Mutating a minibinder against a LytTR family regulator

The starting design is a 69-residue minibinder that sits against strands and loops of a LytTR family transcriptional regulator from Cytophagales.

Target sequence, possibly a single domain: MLKVSQKEVLYIEGGKDYVKIVTPAKVYLMHETMKDMQENLGDKFIRVHRSYIVAADHIKIIKADAVVLSNDNQIPIGSLYKQELLDYFKK

Starting design: MREITFKNAEEFYAYVLRISPGYTDDELEKLFYDIAEVMKGELSPKEWRKILIIIENYLRVKRARNALQ

The predicted pose of the binder on its target:
């Protein structure tokens, strides 16, 4: 059912029982959980916060408490997610 | 997974009535801002104005309740 190419996705933001999928061209809302969304997106996407998943290919800068994406959006990094984010890029 | 989208204001209003009992006022406000972001430019100006009126009415009531506390 998802008609969005994963290459276009910049980040995903969680809501109560929906997610917001952000691409450069369009924003989509889907009834989905963050857990299931993370499982569907594969290993080029990193959960950086309980409410955010970002595309690794679109991370421009990693700051102490946020990532800056290629479109200059800043996405907060949850403390429990920081080490996994840093480890992703050591591979 | 089902996309949240609406063909017209009637469909949006029916959706709001269906989901609102399960949402707090703050959760609903966030949902409305997210829906407005997605639906802007997707509908005729007439239908878009109807949706904005529905959203504005909910937000006005929320603000009035908060001011009384």

The binder's opening loop makes backbone hydrogen bonds from R2 and I4 to target H31 and L29. Its second helix lies across target Y18, V27 and L29, with salt bridges to target E13, K16 and K20. All structures here are computed, and every effect comes from comparing modelled interfaces, not from measurement. Each design is made from the parent, meaning the best design so far.

1. What does M1L/L31P do to the starting design? Result: a large predicted loss. Binder M1 touches target L2, M30, E32 and M37, whereas leucine reaches only M30. Proline at 31 still meets target Y18 but probably distorts the second helix, since it lacks a backbone NH. Either mutation could be responsible.

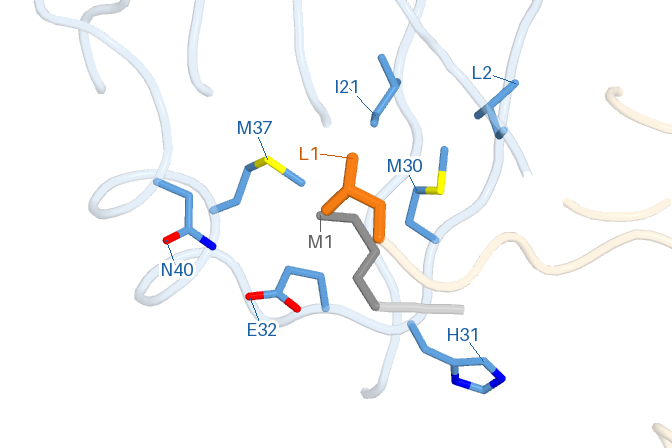
M1L, with the old side chain gray, the new one orange and target residues, including L2, M30, E32 and M37, blue. Dashes in these pictures mark polar contacts in a single prediction; only those that persist from model to model count as bonds in the text.

2. How does E27K/E37P fare? Result: the predicted loss is large. The binder's glutamates form salt bridges with target K16 and K20, and both bridges disappear. Lysine still lies against K16, but proline has no lasting contact and may also bend the second helix.

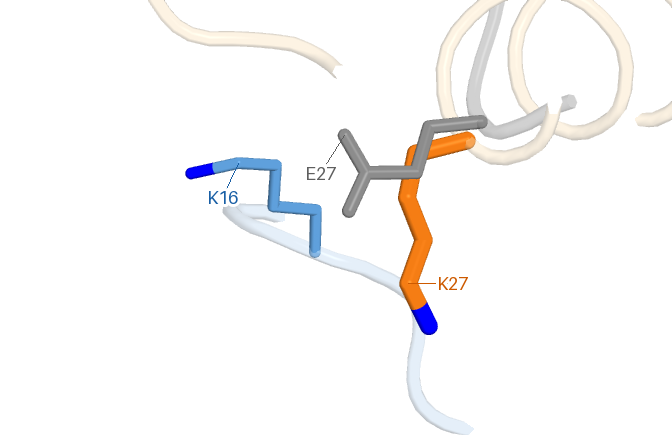
E27K beside target K16.

3. Does G22S, at the end of the first helix, matter? Result: essentially no predicted change, so the starting design remains the parent. This position hydrogen-bonds to target K16 through the backbone, which serine can do just as glycine does.

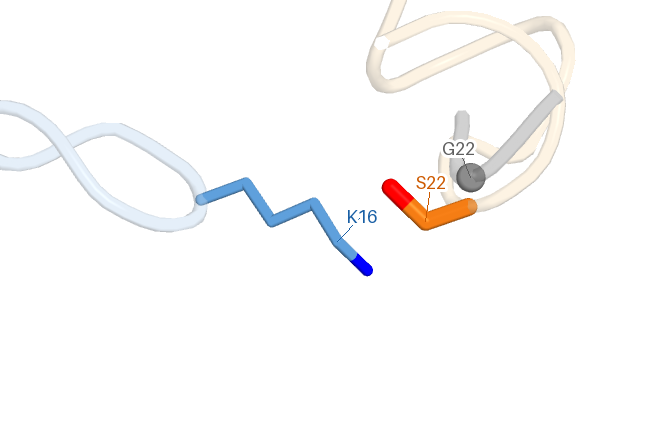
G22S with target K16.

4. What follows from V38A in the second helix? Result: a predicted gain, and this design becomes the parent. Valine rests on target V27, Y28 and L29, while alanine keeps only V27 and L29. The contacts alone do not explain the gain, though a smaller side chain may let the helix settle more comfortably against the strand.

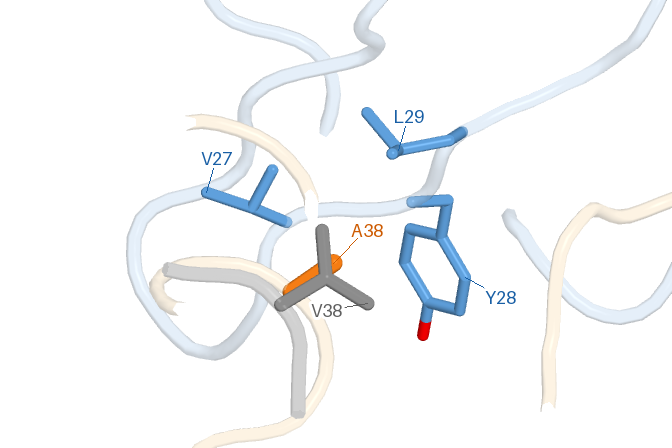
V38A facing target V27, Y28 and L29.

5. What about E3Q in the opening loop? Result: the prediction is level with the parent, and the mutation is not kept. Glutamine leans on target M30 as glutamate does, suggesting that this contact needs no negative charge.

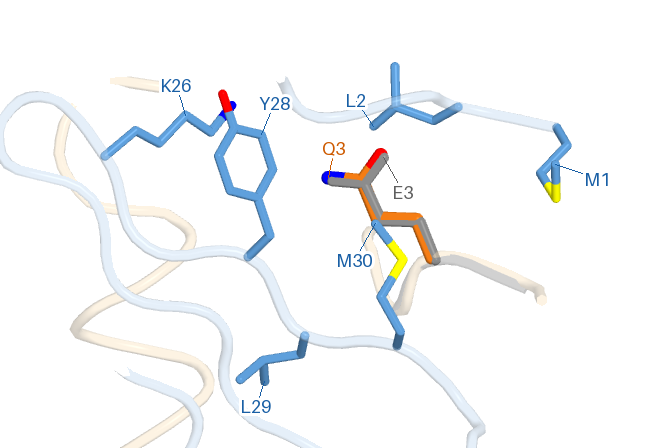
E3Q near target Y28, L29 and M30.

6. How does G22S behave with V38A in place? Result: again no appreciable predicted change, and glycine stays. The backbone hydrogen bond to target K16 persists, and the serine hydroxyl finds no partner on the target.

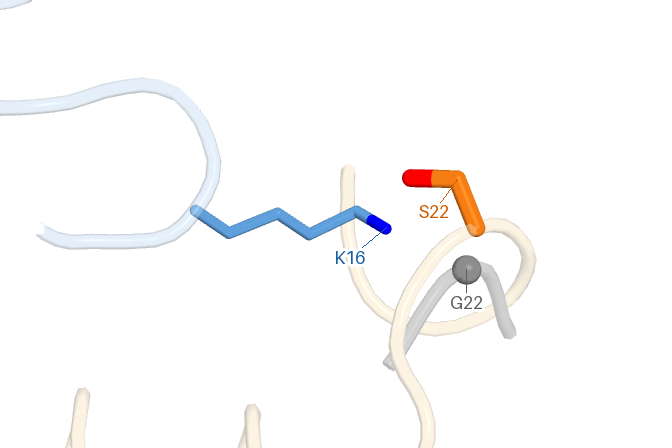
G22S next to target K16.

7. What is the effect of A38E? Result: a large predicted loss. Alanine sits against target V27 and L29, but with glutamate the binder cannot be placed reliably, so its contacts are unknown. A longer, charged side chain is probably hard to fit against this hydrophobic patch.

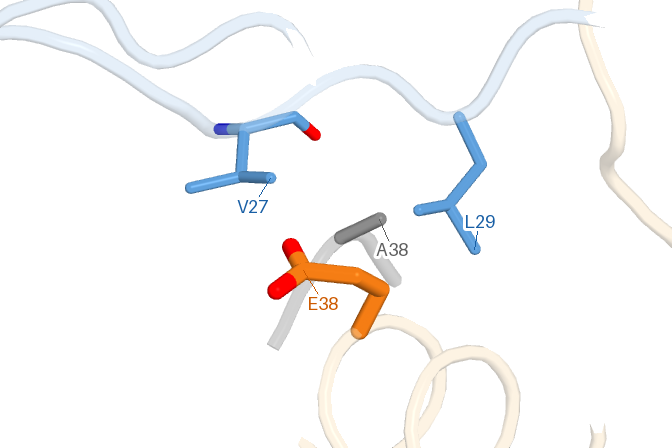
A38E with target V27 and L29.

8. Does reversing a charge with E3R make a difference? Result: the design is predicted to match the parent, which stays. Arginine keeps the contact with target M30 and adds Y28, but also approaches the positive target K26. These effects may cancel, or both may be minor.

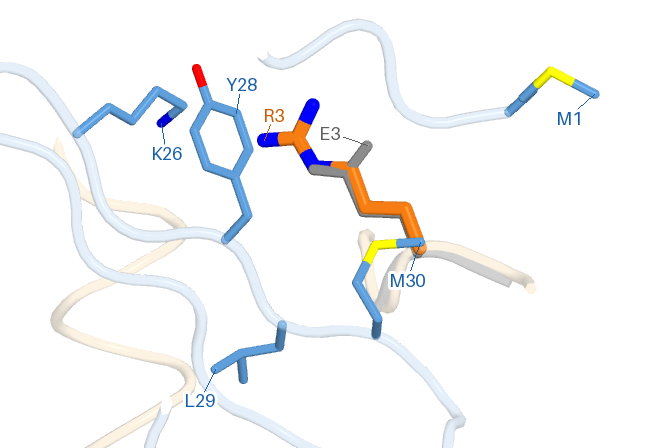
E3R among target K26, Y28 and M30.

9. How do the paired mutations E3D/A38R do? Result: they bring a large predicted loss. In the parent, E3 touches target M30 and A38 meets target V27 and L29. The new design has no dependable binding arrangement, and this pair alone cannot show which mutation is the cause.

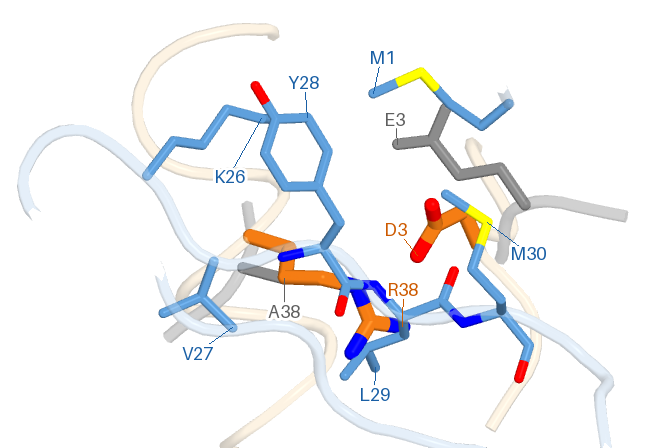
E3D/A38R laid onto the parent's pose, near target V27, L29 and M30.

10. And A38R by itself? Result: a large predicted loss, enough to account for the previous one. The binder's placement is again uncertain. With both charges disfavored and alanine preferred to valine, the space against target V27 and L29 seems to suit a small nonpolar residue.

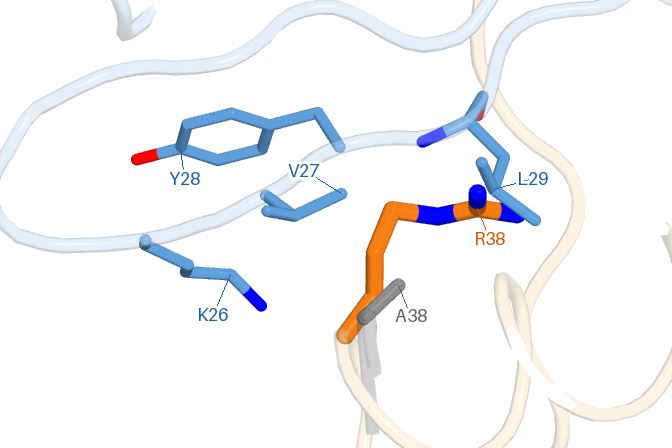
A38R overlaid on the parent's pose, with target K26, V27, Y28 and L29.

11. What happens with G22W? Result: neither a predicted gain nor a loss, and the parent stands. Tryptophan preserves the backbone bond to target K16 and adds no contact, so its ring probably points away from the target. Binder Y15 loses its hydrogen bond to target H31 at no evident cost.

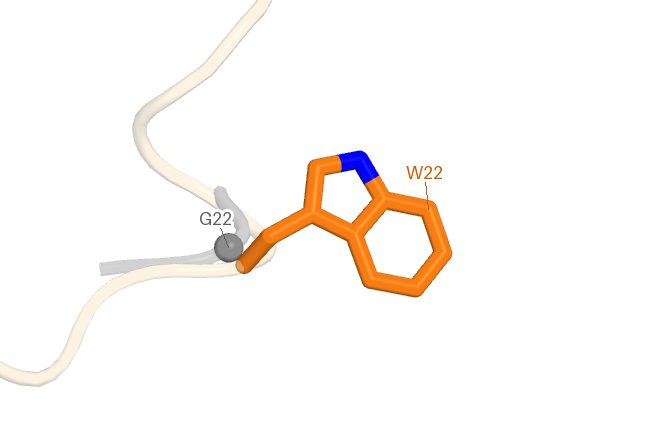
G22W, with no target residue near enough to draw.

12. Where does E3D/E27R lead? Result: to a predicted loss. The shorter aspartate only grazes target M1, L29 and M30, where glutamate rests against M30. Arginine at 27 replaces the salt bridge to target K16 with a pairing of positive charges. Repulsion is a plausible cause, though the mutations are not separated.

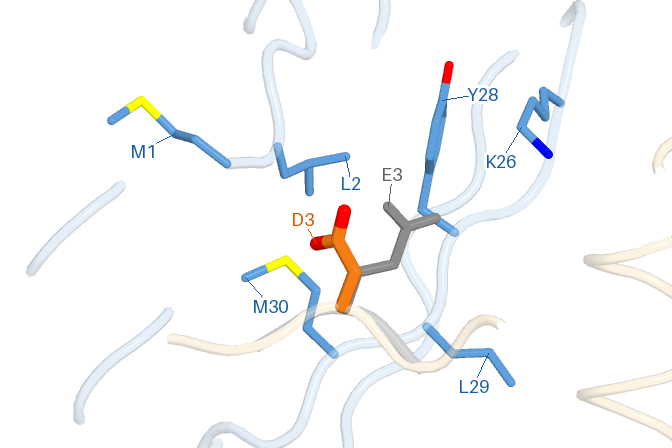
E3D near target M1, L29 and M30.

13. How does the second helix take K30L/E37R? Result: the design shows a predicted loss. Leucine gives up the salt bridge from binder K30 to target E13 and just brushes target Y18. Arginine at 37 still touches target V27 but faces target K20 with a like charge. Losing either attraction could matter.

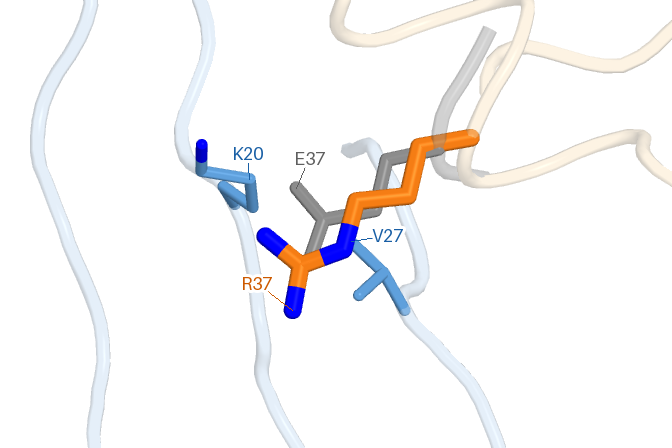
E37R beside target K20 and V27.

14. What comes of Y15G/K30M? Result: a large predicted loss. Glycine removes the tyrosine's packing and hydrogen bond with target H31, while methionine trades the bridge to target E13 for a faint touch on Y18. That hydrogen bond seems dispensable in design 11, so lost packing, a less stable first helix or the missing bridge are likelier explanations.

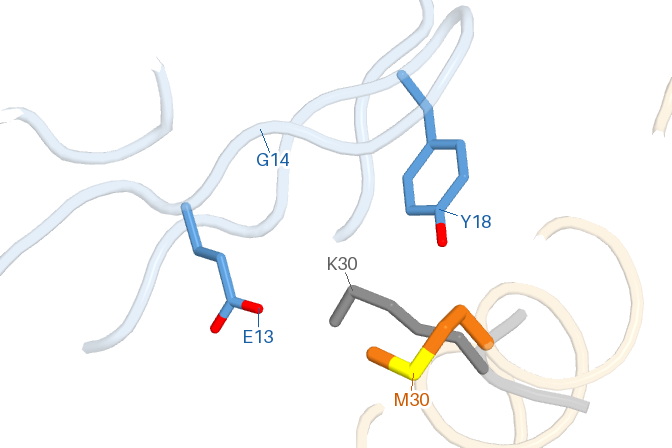
K30M with target E13, G14 and Y18.

15. What if two nonpolar residues turn polar, as in I4N/L31Q? Result: the predicted loss is large. In the parent, I4 nestles among target Y18, L29, M30 and H31, and binder L31 also covers Y18. With the amides, no trustworthy pose emerges. They probably disrupt a hydrophobic cluster, though their separate shares are unknown.

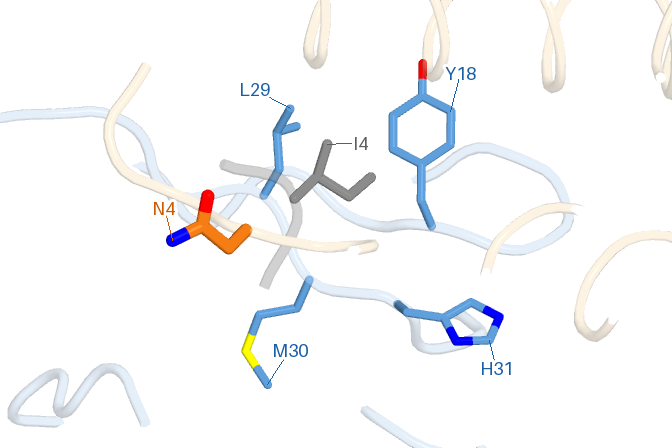
I4N among target Y18, L29, M30 and H31.

16. How does E37F compare with the parent? Result: it gives a predicted loss. Phenylalanine keeps the contact with target V27 but cannot form glutamate's salt bridge to target K20, and binder Y15's hydrogen bond to target H31 also goes. Designs 2 and 13 are likewise consistent with a preference for negative charge here.

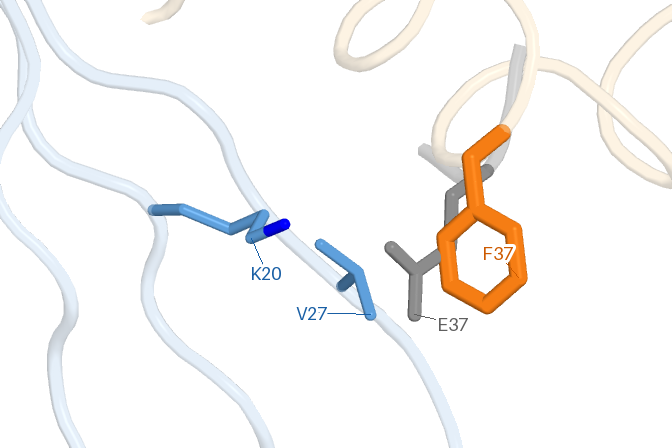
E37F next to target K20 and V27.

17. What does F12V/E42V do? Result: a predicted gain, and both mutations are kept. Position 12, in the first helix, has no stable target contact before or after. In the loop at 42, valine still touches target K26 but gives up the parent's salt bridge to it. Target H31 gains packing from binder R2 and loses its hydrogen bond with binder Y15. These contacts do not clearly explain the gain, and neither mutation can be credited alone.

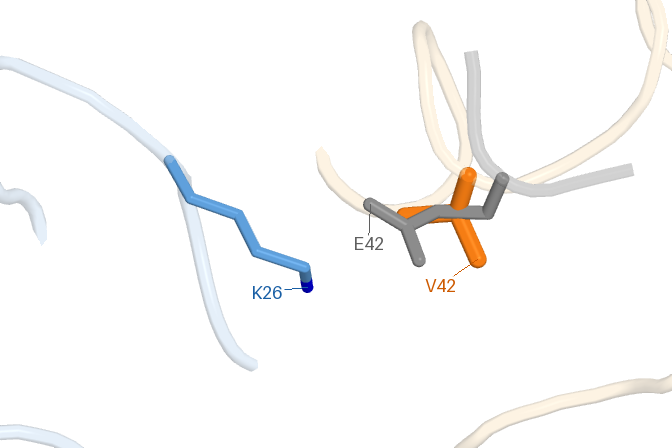
E42V beside target K26.

The best design overall is F12V/V38A/E42V, a predicted gain over the start with a confidently modelled interface.

Final sequence: MREITFKNAEEVYAYVLRISPGYTDDELEKLFYDIAEAMKGVLSPKEWRKILIIIENYLRVKRARNALQ

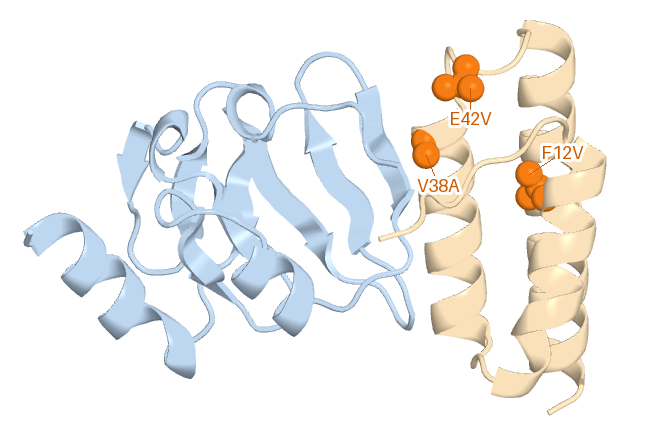
The whole final complex, with the target pale blue, the binder pale orange and the side chains of F12V/V38A/E42V as orange spheres.

What does this target want from a binder? The predictions favor a hydrophobic center, with binder I4 and L31 against target Y18, and backbone bonds from binder R2 and I4 to target H31 and L29. The clearest preference is for a small nonpolar residue at binder position 38, facing target V27 and L29, where alanine does best of those tried.

Around that center they favor complementary charges: binder E37 with target K20 and, on the evidence of paired mutations only, binder E27 with target K16 and binder K30 with target E13. Binder D34 engages target Y18 and K20, and binder Y23 meets target K16 and D17, but neither is varied. Binder positions 3 and 22 tolerate the single mutations tried, and valines at 12 and 42 are favored as a pair.

The predictions argue against long charged residues at 38 and against removing the acid at 37. Less directly, they disfavor polar replacements at 4 and 31, positive charges facing target K16 or K20, proline in the second helix and glycine at 15.